# Reviewing a minibinder against a Verrucomicrobiota response regulatory domain

The target is a response regulatory domain-containing protein from Verrucomicrobiota, and the sequence used may be just one domain of it. The binding site combines an acidic cluster with a largely nonpolar stretch of helix and loop. All structures here, and every gain, loss or tie, come from computation rather than measurement.

Target: MIQGNPTVSAPVKDAILLVDDEVPILEMYRSALSPHFEVSTASSVKDAQALLHTRSYKVVVADHMMPGGNGLSFLVRAREEYPGMARLLLTGYMKPEMMLRAVNEAAVFRYLLKPVPLADFIGAVKEAAKSVAN

Starting binder: QAREARRELRRAARRALAYLRRRKKELEEEAEEAEEDDEEQEEIRKKLKKTNRREEWVEKMLRSV

Structure prediction before any mutation:
């Protein structure tokens, strides 16, 4: 067998975790972000925590409304356990107390109020990844 | 490359939209089956609200792609 093996390493894409309770929505997010990032997805807080335990991510994007717990509470815990990872909250609405928790407790890099334009979504994730030194 | 990524996103968004519309119908049927159960009706109403907001977002995204 003749091996025409290119030895050029591809640029390493930053690893991103997307957390949302519905797989078709996760696949849409992945399609939007995969040209720029190595994307992992989780459909529950439990699955997200398992992935975080097994590998590192520069950015996590969590939807607020998820089974078994809300995304904001998940991000508060993620701040404590993975402080070097940037956190984004994606939400369909914003109550004042939720905004205060996102800023003060979870220290999110940004929260995004749906509906968010695609370019703004991609741009926010790129900015979050850049904010993480490595 | 950019054209391929855009086409792939459009296909994924169409699949998400089809799922959301199907989910909406399922929730409406659950509401009919729940009849007068107030707790179940309120839970279904929250799920419908979430599904409607997601549908709107995906539709807007499709128009921009």
């Amino acid at each position: 067998m003749i091996q025409g093996n290119p030895t050029v390493s591809a640029p390493v894409k930053d690893a991103i975790l997307l957390v949302d309770d519905e797989v078709p929505i996760l696949e849409m997010y992945r399609s939007a972000l995969s040209p720029h990032f190595e994307v992992s997805t989780a459909s529950s807080v439990k699955d997200a925590q398992a992935l975080l335990h097994t590998r590192s991510y520069k950015v996590v994007v969590a939807d607020h409304m998820m089974p078994g717990g809300n995304g904001l509470s998940f991000l508060v815990r993620a701040r404590e356990e993975y402080p070097g990872m940037a956190r984004l909250l994606l939400t369909g609405y914003m109550k004042p107390e939720m905004m205060l928790r996102a800023v003060n407790e979870a220290a999110v890099f940004r929260y995004l109020l749906k509906p968010v334009p695609l370019a703004d979504f991609i741009g926010a994730v790129k900015e979050a990844a850049k904010s993480v030194a490595n | 490359q950019a054209r391929e990524a855009r086409r792939e996103l459009r296909r994924a968004a169409r699949r998400a939209l089809a799922y959301l519309r199907r989910r909406k119908k399922e929730l409406e049927e659950e509401a009919e089956e729940a009849e007068e159960d107030d707790e179940e009706q309120e839970e279904i109403r929250k799920k419908l609200k979430k599904t409607n907001r997601r549908e709107e977002w995906v539709e807007k995204m499709l128009r921009s792609v």

The 65-residue binder meets the target with two helices. Helix 1 lies along target residues Glu22 to Ala32. Helix 2 faces the target's acidic Asp20, Asp21, Glu22 and Asp63, along with Met28 and the segment from Lys114 to Leu118.

Mutations always refer to the binder. Each round is compared with the parent sequence, the best design up to that point.

## Round 1: p.Lys46Arg, p.Arg53Gly, p.Glu59Lys

Of these helix 2 residues, only Arg53 has a steady contact, packing against target Gly92 and hydrogen bonding to its backbone. In the computational screen, the trio is predicted to strengthen binding, and it becomes the parent sequence.

Arg46 now rests on target Met65, while Gly53 and Lys59 make no lasting contact. The new packing may help, but no mutation can be credited individually.

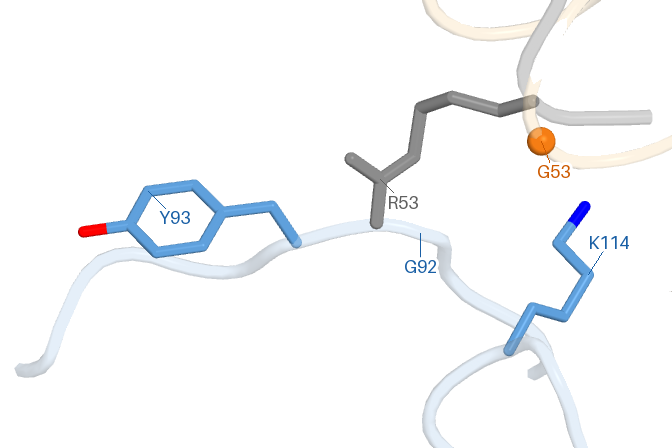
The p.Arg53Gly mutation near target Gly92, Tyr93 and Lys114, with the old side chain gray, the new one orange and target residues blue, as in all close-ups. In every panel, a dashed line is a polar contact in that particular model; the text counts only contacts that most of the models share.

## Round 2: p.Lys49Glu

Lys49, in helix 2, has no stable partner on the target. When you reverse its charge, predicted affinity holds roughly level, and the parent sequence stays. Glu49 only grazes target Tyr93, which suggests a peripheral position.

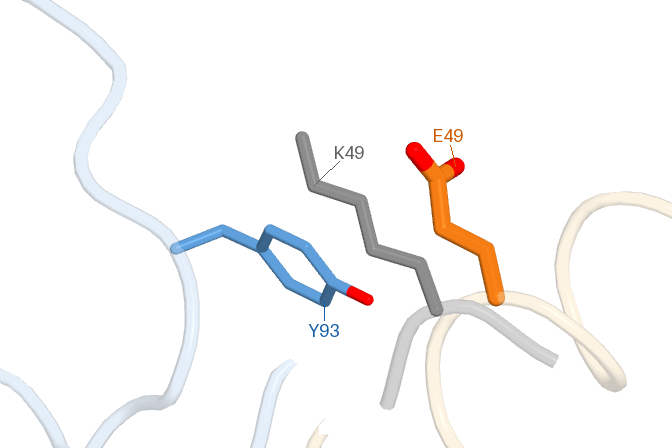
The p.Lys49Glu mutation beside target Tyr93.

## Round 3: p.Leu9Tyr, p.Ala13Val, p.Arg23Ala, p.Lys50Asp

In helix 1, Leu9 packs against target Ser31 and Ala32, Ala13 meets Met28, and Arg23 brushes Glu22. In helix 2, Lys50 forms salt bridges with target Asp21 and Asp63, and both packs and hydrogen bonds with Met65. The computed effect on binding is a reduction, so the set is dropped.

Tyr9 and Val13 keep their packing, Tyr9 adding target Leu118, while Ala23 touches nothing. Asp50 loses both salt bridges and the hydrogen bond, and binder Arg54 loses its bridges to Asp20 and Asp63. A carboxylate facing an acidic cluster is the likeliest cause, though it is not tested alone.

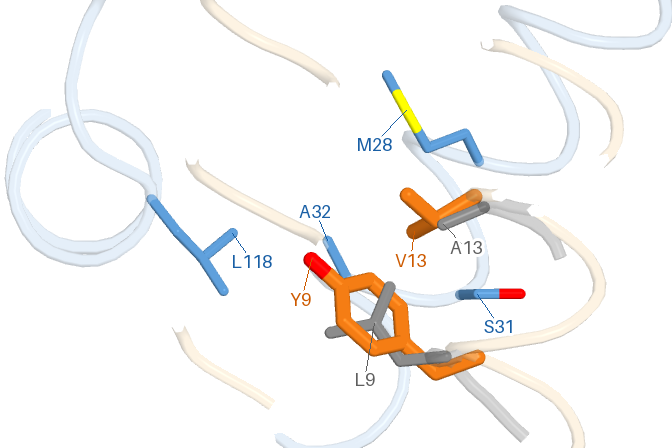
The p.Leu9Tyr and p.Ala13Val mutations with target Met28, Ser31, Ala32 and Leu118.

## Round 4: p.Ala13His, p.Leu20Phe, p.Arg23Lys

Along helix 1, Ala13 sits against target Met28, Leu20 against Ile25, and Arg23 just reaches Glu22. The variant's predicted affinity trails far behind the parent sequence's, and it is discarded.

The binder can no longer be placed reliably, so its contacts are unknown. Two added rings may crowd a closely fitting helix face.

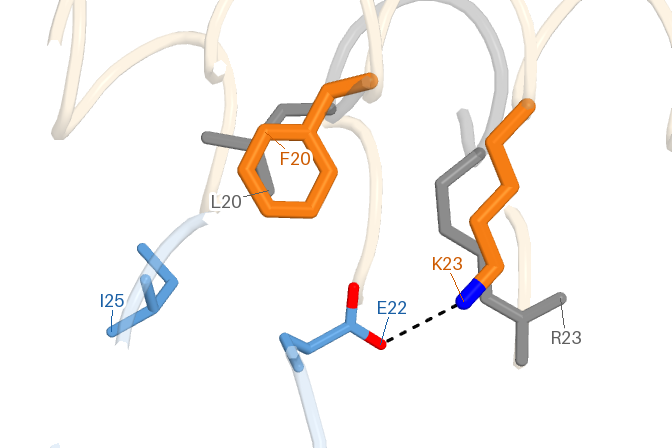
The p.Leu20Phe and p.Arg23Lys mutations with target Glu22 and Ile25.

## Round 5: p.Arg54His

Arg54, in helix 2, forms salt bridges with target Asp20, Glu22 and Asp63 and packs against Ile25, but lies near the like-charged Lys114. The mutation is predicted to weaken binding and is not kept.

His54 packs and hydrogen bonds with target Lys114, which apparently does not make up for the lost contacts with the acidic cluster.

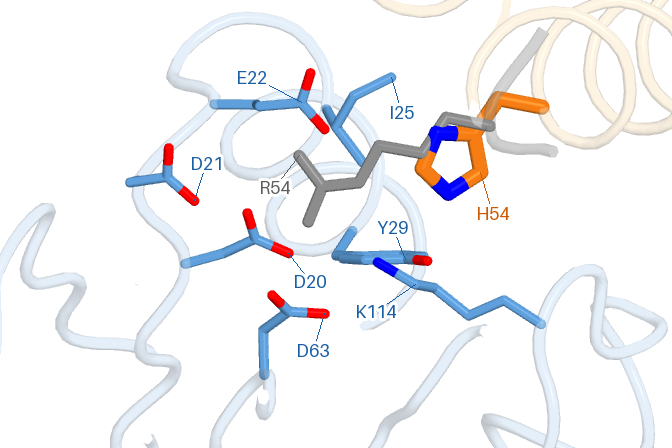
The p.Arg54His mutation among target Asp20, Glu22, Asp63 and Lys114.

## Round 6: p.Glu8Asp, p.Ala13Ser, p.Tyr19His, p.Arg54His

In helix 1, Glu8 skims target Ser31, Ala13 contacts Met28, and Tyr19 hydrogen bonds to Glu22 while packing on it and Pro24. Arg54 bridges the acidic cluster. With all four replaced, modelled affinity falls sharply, and the parent sequence stands.

No dependable pose emerges. Since p.Arg54His alone costs less, the helix 1 mutations probably add to the damage.

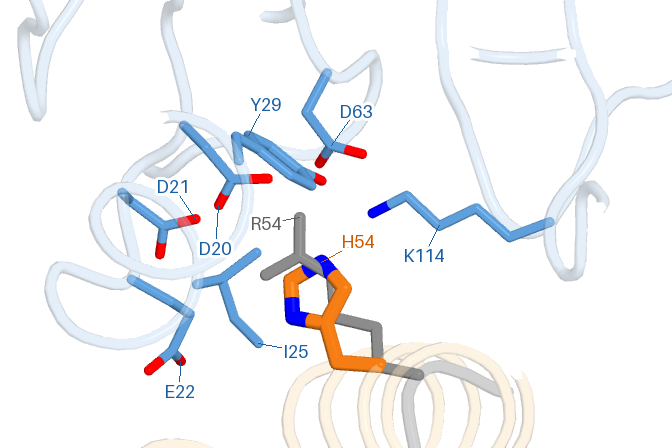
The p.Arg54His mutation with target Asp20, Glu22, Ile25, Asp63 and Lys114.

## Round 7: p.Arg63Ala

Binder Arg63, late in helix 2, makes no steady target contact. The predicted effect of shortening it is about neutral, and it is not adopted. Ala63 is also out of contact. Binder Lys50 loses its salt bridge to target Asp63, at no evident cost.

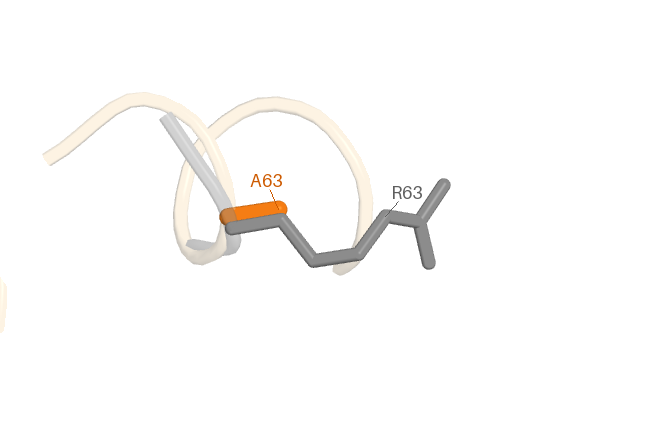
The p.Arg63Ala mutation, with no target residue near enough to draw.

## Round 8: p.Arg54Asn

Arg54 still holds its salt bridges to target Asp20, Glu22 and Asp63, close to Lys114. The computed affinity with asparagine exceeds that of the parent sequence, and the mutation is carried forward.

Asn54 hydrogen bonds to both Glu22 and Lys114, and binder Lys50 gains salt bridges to Asp20 and Glu22. Histidine also removes the like-charge pairing with Lys114, so that relief is not the whole explanation. The smaller amide probably succeeds by linking both target residues while leaving Lys50 room to engage the acids.

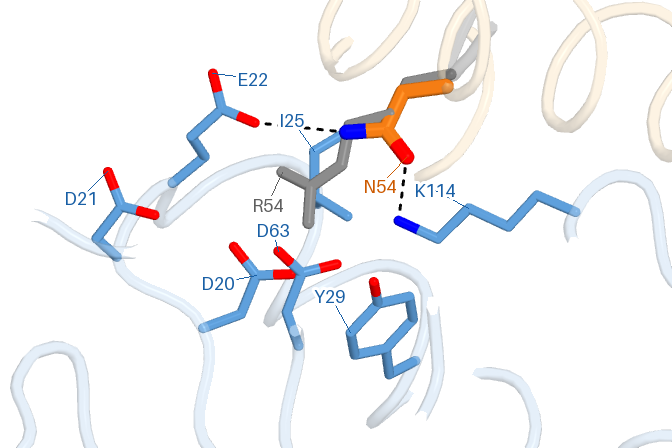
The p.Arg54Asn mutation among target Asp20, Glu22, Asp63 and Lys114.

## Round 9: p.Lys49Glu

In this parent sequence, Lys49 packs against target Tyr93. The mutation is predicted to leave binding essentially unchanged and is set aside. Glu49 loses the contact, so that packing seems to be worth little.

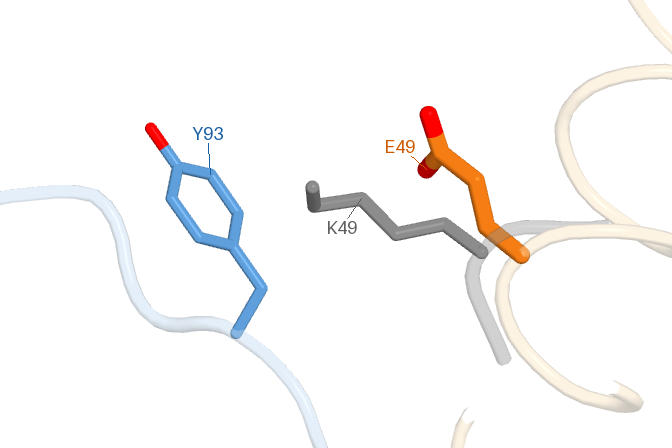
The p.Lys49Glu mutation near target Tyr93.

## Round 10: p.Leu9Met

Leu9 nestles against target Ser31, Ala32 and Leu118. When you put methionine there, predicted affinity falls, so leucine stays.

Met9 keeps the first two contacts but misses Leu118, and binder Ala12 comes off target Met28. Branched leucine may fill this spot better than a flexible, unbranched chain.

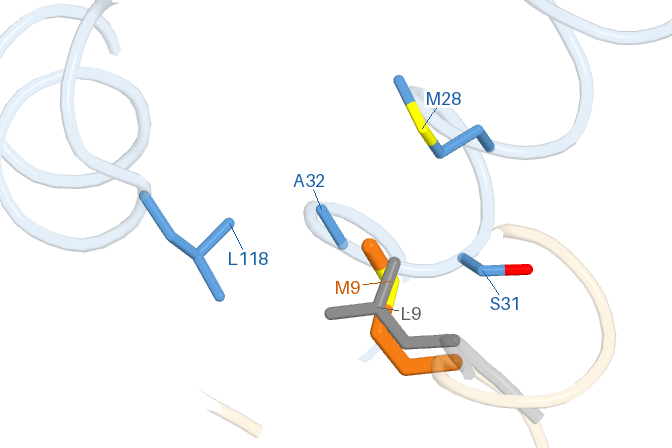
The p.Leu9Met mutation with target Met28, Ser31, Ala32 and Leu118.

## Round 11: p.Glu8Gln, p.Leu9Tyr, p.Ala13Gly, p.Lys49Pro

Glu8 lightly touches target Ser31, Leu9 contacts Ser31, Ala32 and Leu118, Ala13 meets Met28, and Lys49 leans on Tyr93. The computed effect on binding is a large reduction, and none of the four is kept.

The model finds no trustworthy binding arrangement. Glycine and proline both tend to destabilize helices, so the scaffold itself may suffer.

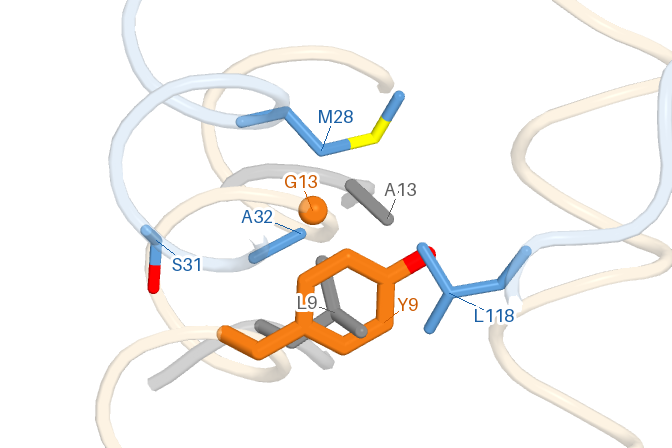
The p.Leu9Tyr and p.Ala13Gly mutations with target Met28, Ser31, Ala32 and Leu118.

## Round 12: p.Glu8Lys, p.Val58Ala, p.Lys60Leu, p.Met61Phe

Glu8 sits at the edge of target Ser31. In helix 2, Val58 and Met61 pack against target Met28, and Lys60 against Pro115. The variant's predicted affinity surpasses the parent sequence's, and all four mutations go forward.

Lys8 and Ala58 keep their predecessors' contacts. Leu60 spreads across target Pro115, Val116 and Pro117, while Phe61 reaches Met28, Leu118 and Phe121. Binder Ser64 also meets Leu118. Broader nonpolar coverage plausibly explains the gain, though the individual shares are unknown.

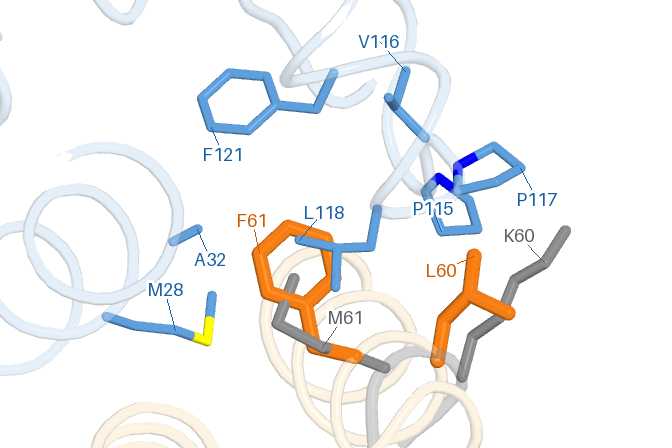
The p.Met61Phe and p.Lys60Leu mutations with target Met28, Pro115 to Leu118, and Phe121.

## Round 13: p.Ala12Val, p.Arg46Tyr, p.Lys49Arg, p.Phe61His

Ala12, in helix 1, skims target Glu27, Met28 and Ser31. Arg46 rests on Met65, Lys49 on Tyr93, and Phe61 on Met28, Leu118 and Phe121. The set is predicted to weaken binding greatly and is dropped.

The first three positions keep their partners, but His61 retains only Leu118. Binder Ala13 and Ala16 also leave target Met28, and Lys50 loses its bridge to Glu22. A polar ring in a greasy patch is the main suspect, although Val12 could also push helix 1 away.

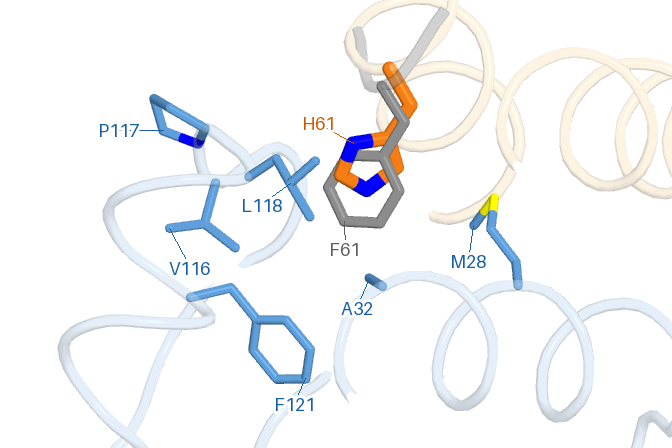
The p.Phe61His mutation with target Met28, Leu118 and Phe121.

## Round 14: p.Trp57Thr

Trp57, in helix 2, packs against target Met28, Tyr29, Leu90, Lys114, Pro115, Val116 and Phe121, and hydrogen bonds to the Val116 backbone. When you put threonine in its place, modelled affinity rises, giving a new parent sequence.

Thr57 gives up the packing but still hydrogen bonds to that backbone, and binder Phe61 gains target Tyr29 and Pro117. Removing the bulky indole may let Phe61 settle more fully, so an extensive set of contacts need not mean the best fit.

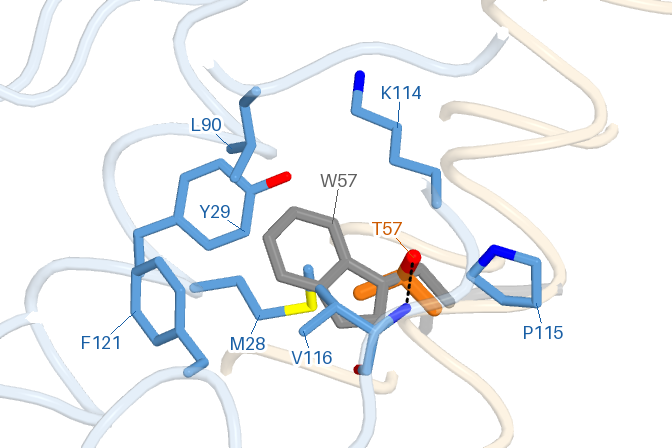
The p.Trp57Thr mutation with target Met28, Tyr29, Lys114, Val116 and Phe121.

## Round 15: p.Arg11Lys, p.Glu36Gly, p.Lys49Glu

Arg11 in helix 1 and Glu36 in the loop have no steady target partners, and Lys49 only brushes target Tyr93. The predicted effect is roughly neutral, so the parent sequence remains. Contacts at all three positions are unchanged, as suits residues outside the core interface.

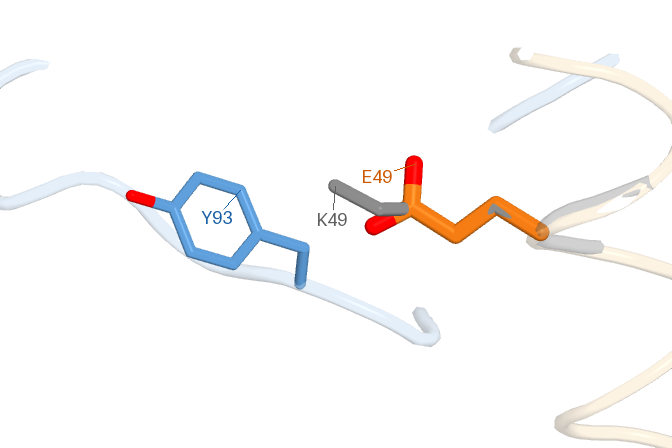
The p.Lys49Glu mutation alongside target Tyr93.

## Round 16: p.Arg23Lys

Arg23 makes glancing contact with target Glu22. The computed affinity with lysine about equals that of the parent sequence, which is retained. Lys23 keeps the charge and the faint contact, suggesting that the loss in round 4 stems from the accompanying mutations.

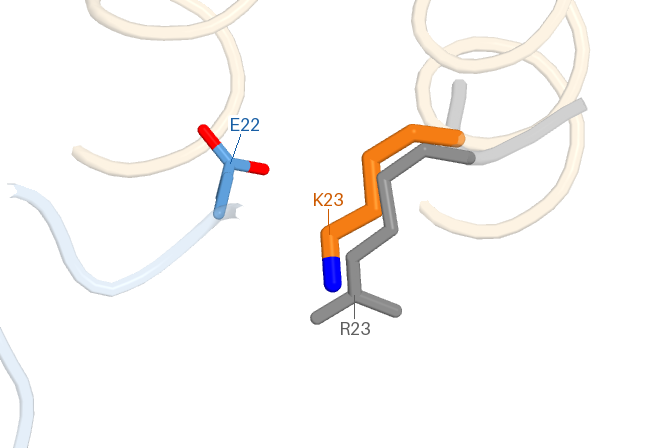
The p.Arg23Lys mutation beside target Glu22.

## The resulting design

The best design is the round 14 variant, which accumulates the mutations of rounds 1, 8, 12 and 14. It is predicted to bind far better than the starting binder, with a confidently modelled interface.

Final binder: QAREARRKLRRAARRALAYLRRRKKELEEEAEEAEEDDEEQEEIRRKLKKTNGNEETAKLFLRSV

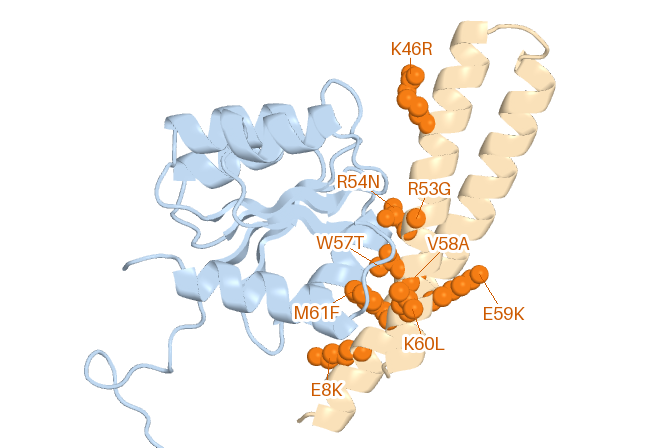
The whole final complex, with the target pale blue, the binder pale orange and side chains that differ from the start as orange spheres.

## What this target wants from a binder

At the acidic cluster, the predictions favor a positive side chain at binder position 50, where lysine pairs with target Asp20, Asp21, Glu22 and Asp63. Beside it, they favor a small neutral amide, Asn54, linking Glu22 and Lys114.

On the nonpolar surface, they favor aromatic Phe61 against target Met28, Tyr29, Leu118 and Phe121, with Leu60 over Pro115 and Pro117. Small, polar Thr57 bonds to the Val116 backbone and is preferred to tryptophan, at least alongside Phe61.

Helix 1 fares best with its original contact face: Leu9 near target Leu118, small Ala13 and Ala16 against Met28, Tyr19 on Glu22 and Pro24, and Leu20 on Ile25. Binder positions 11, 23, 36, 49 and 63 tolerate several of the substitutions tried with little predicted effect.

The predictions argue against methionine at 9 and histidine at 54. On weaker evidence from combined mutations, they also discourage an acid at 50, histidine at 61, proline at 49 and replacing Ala13.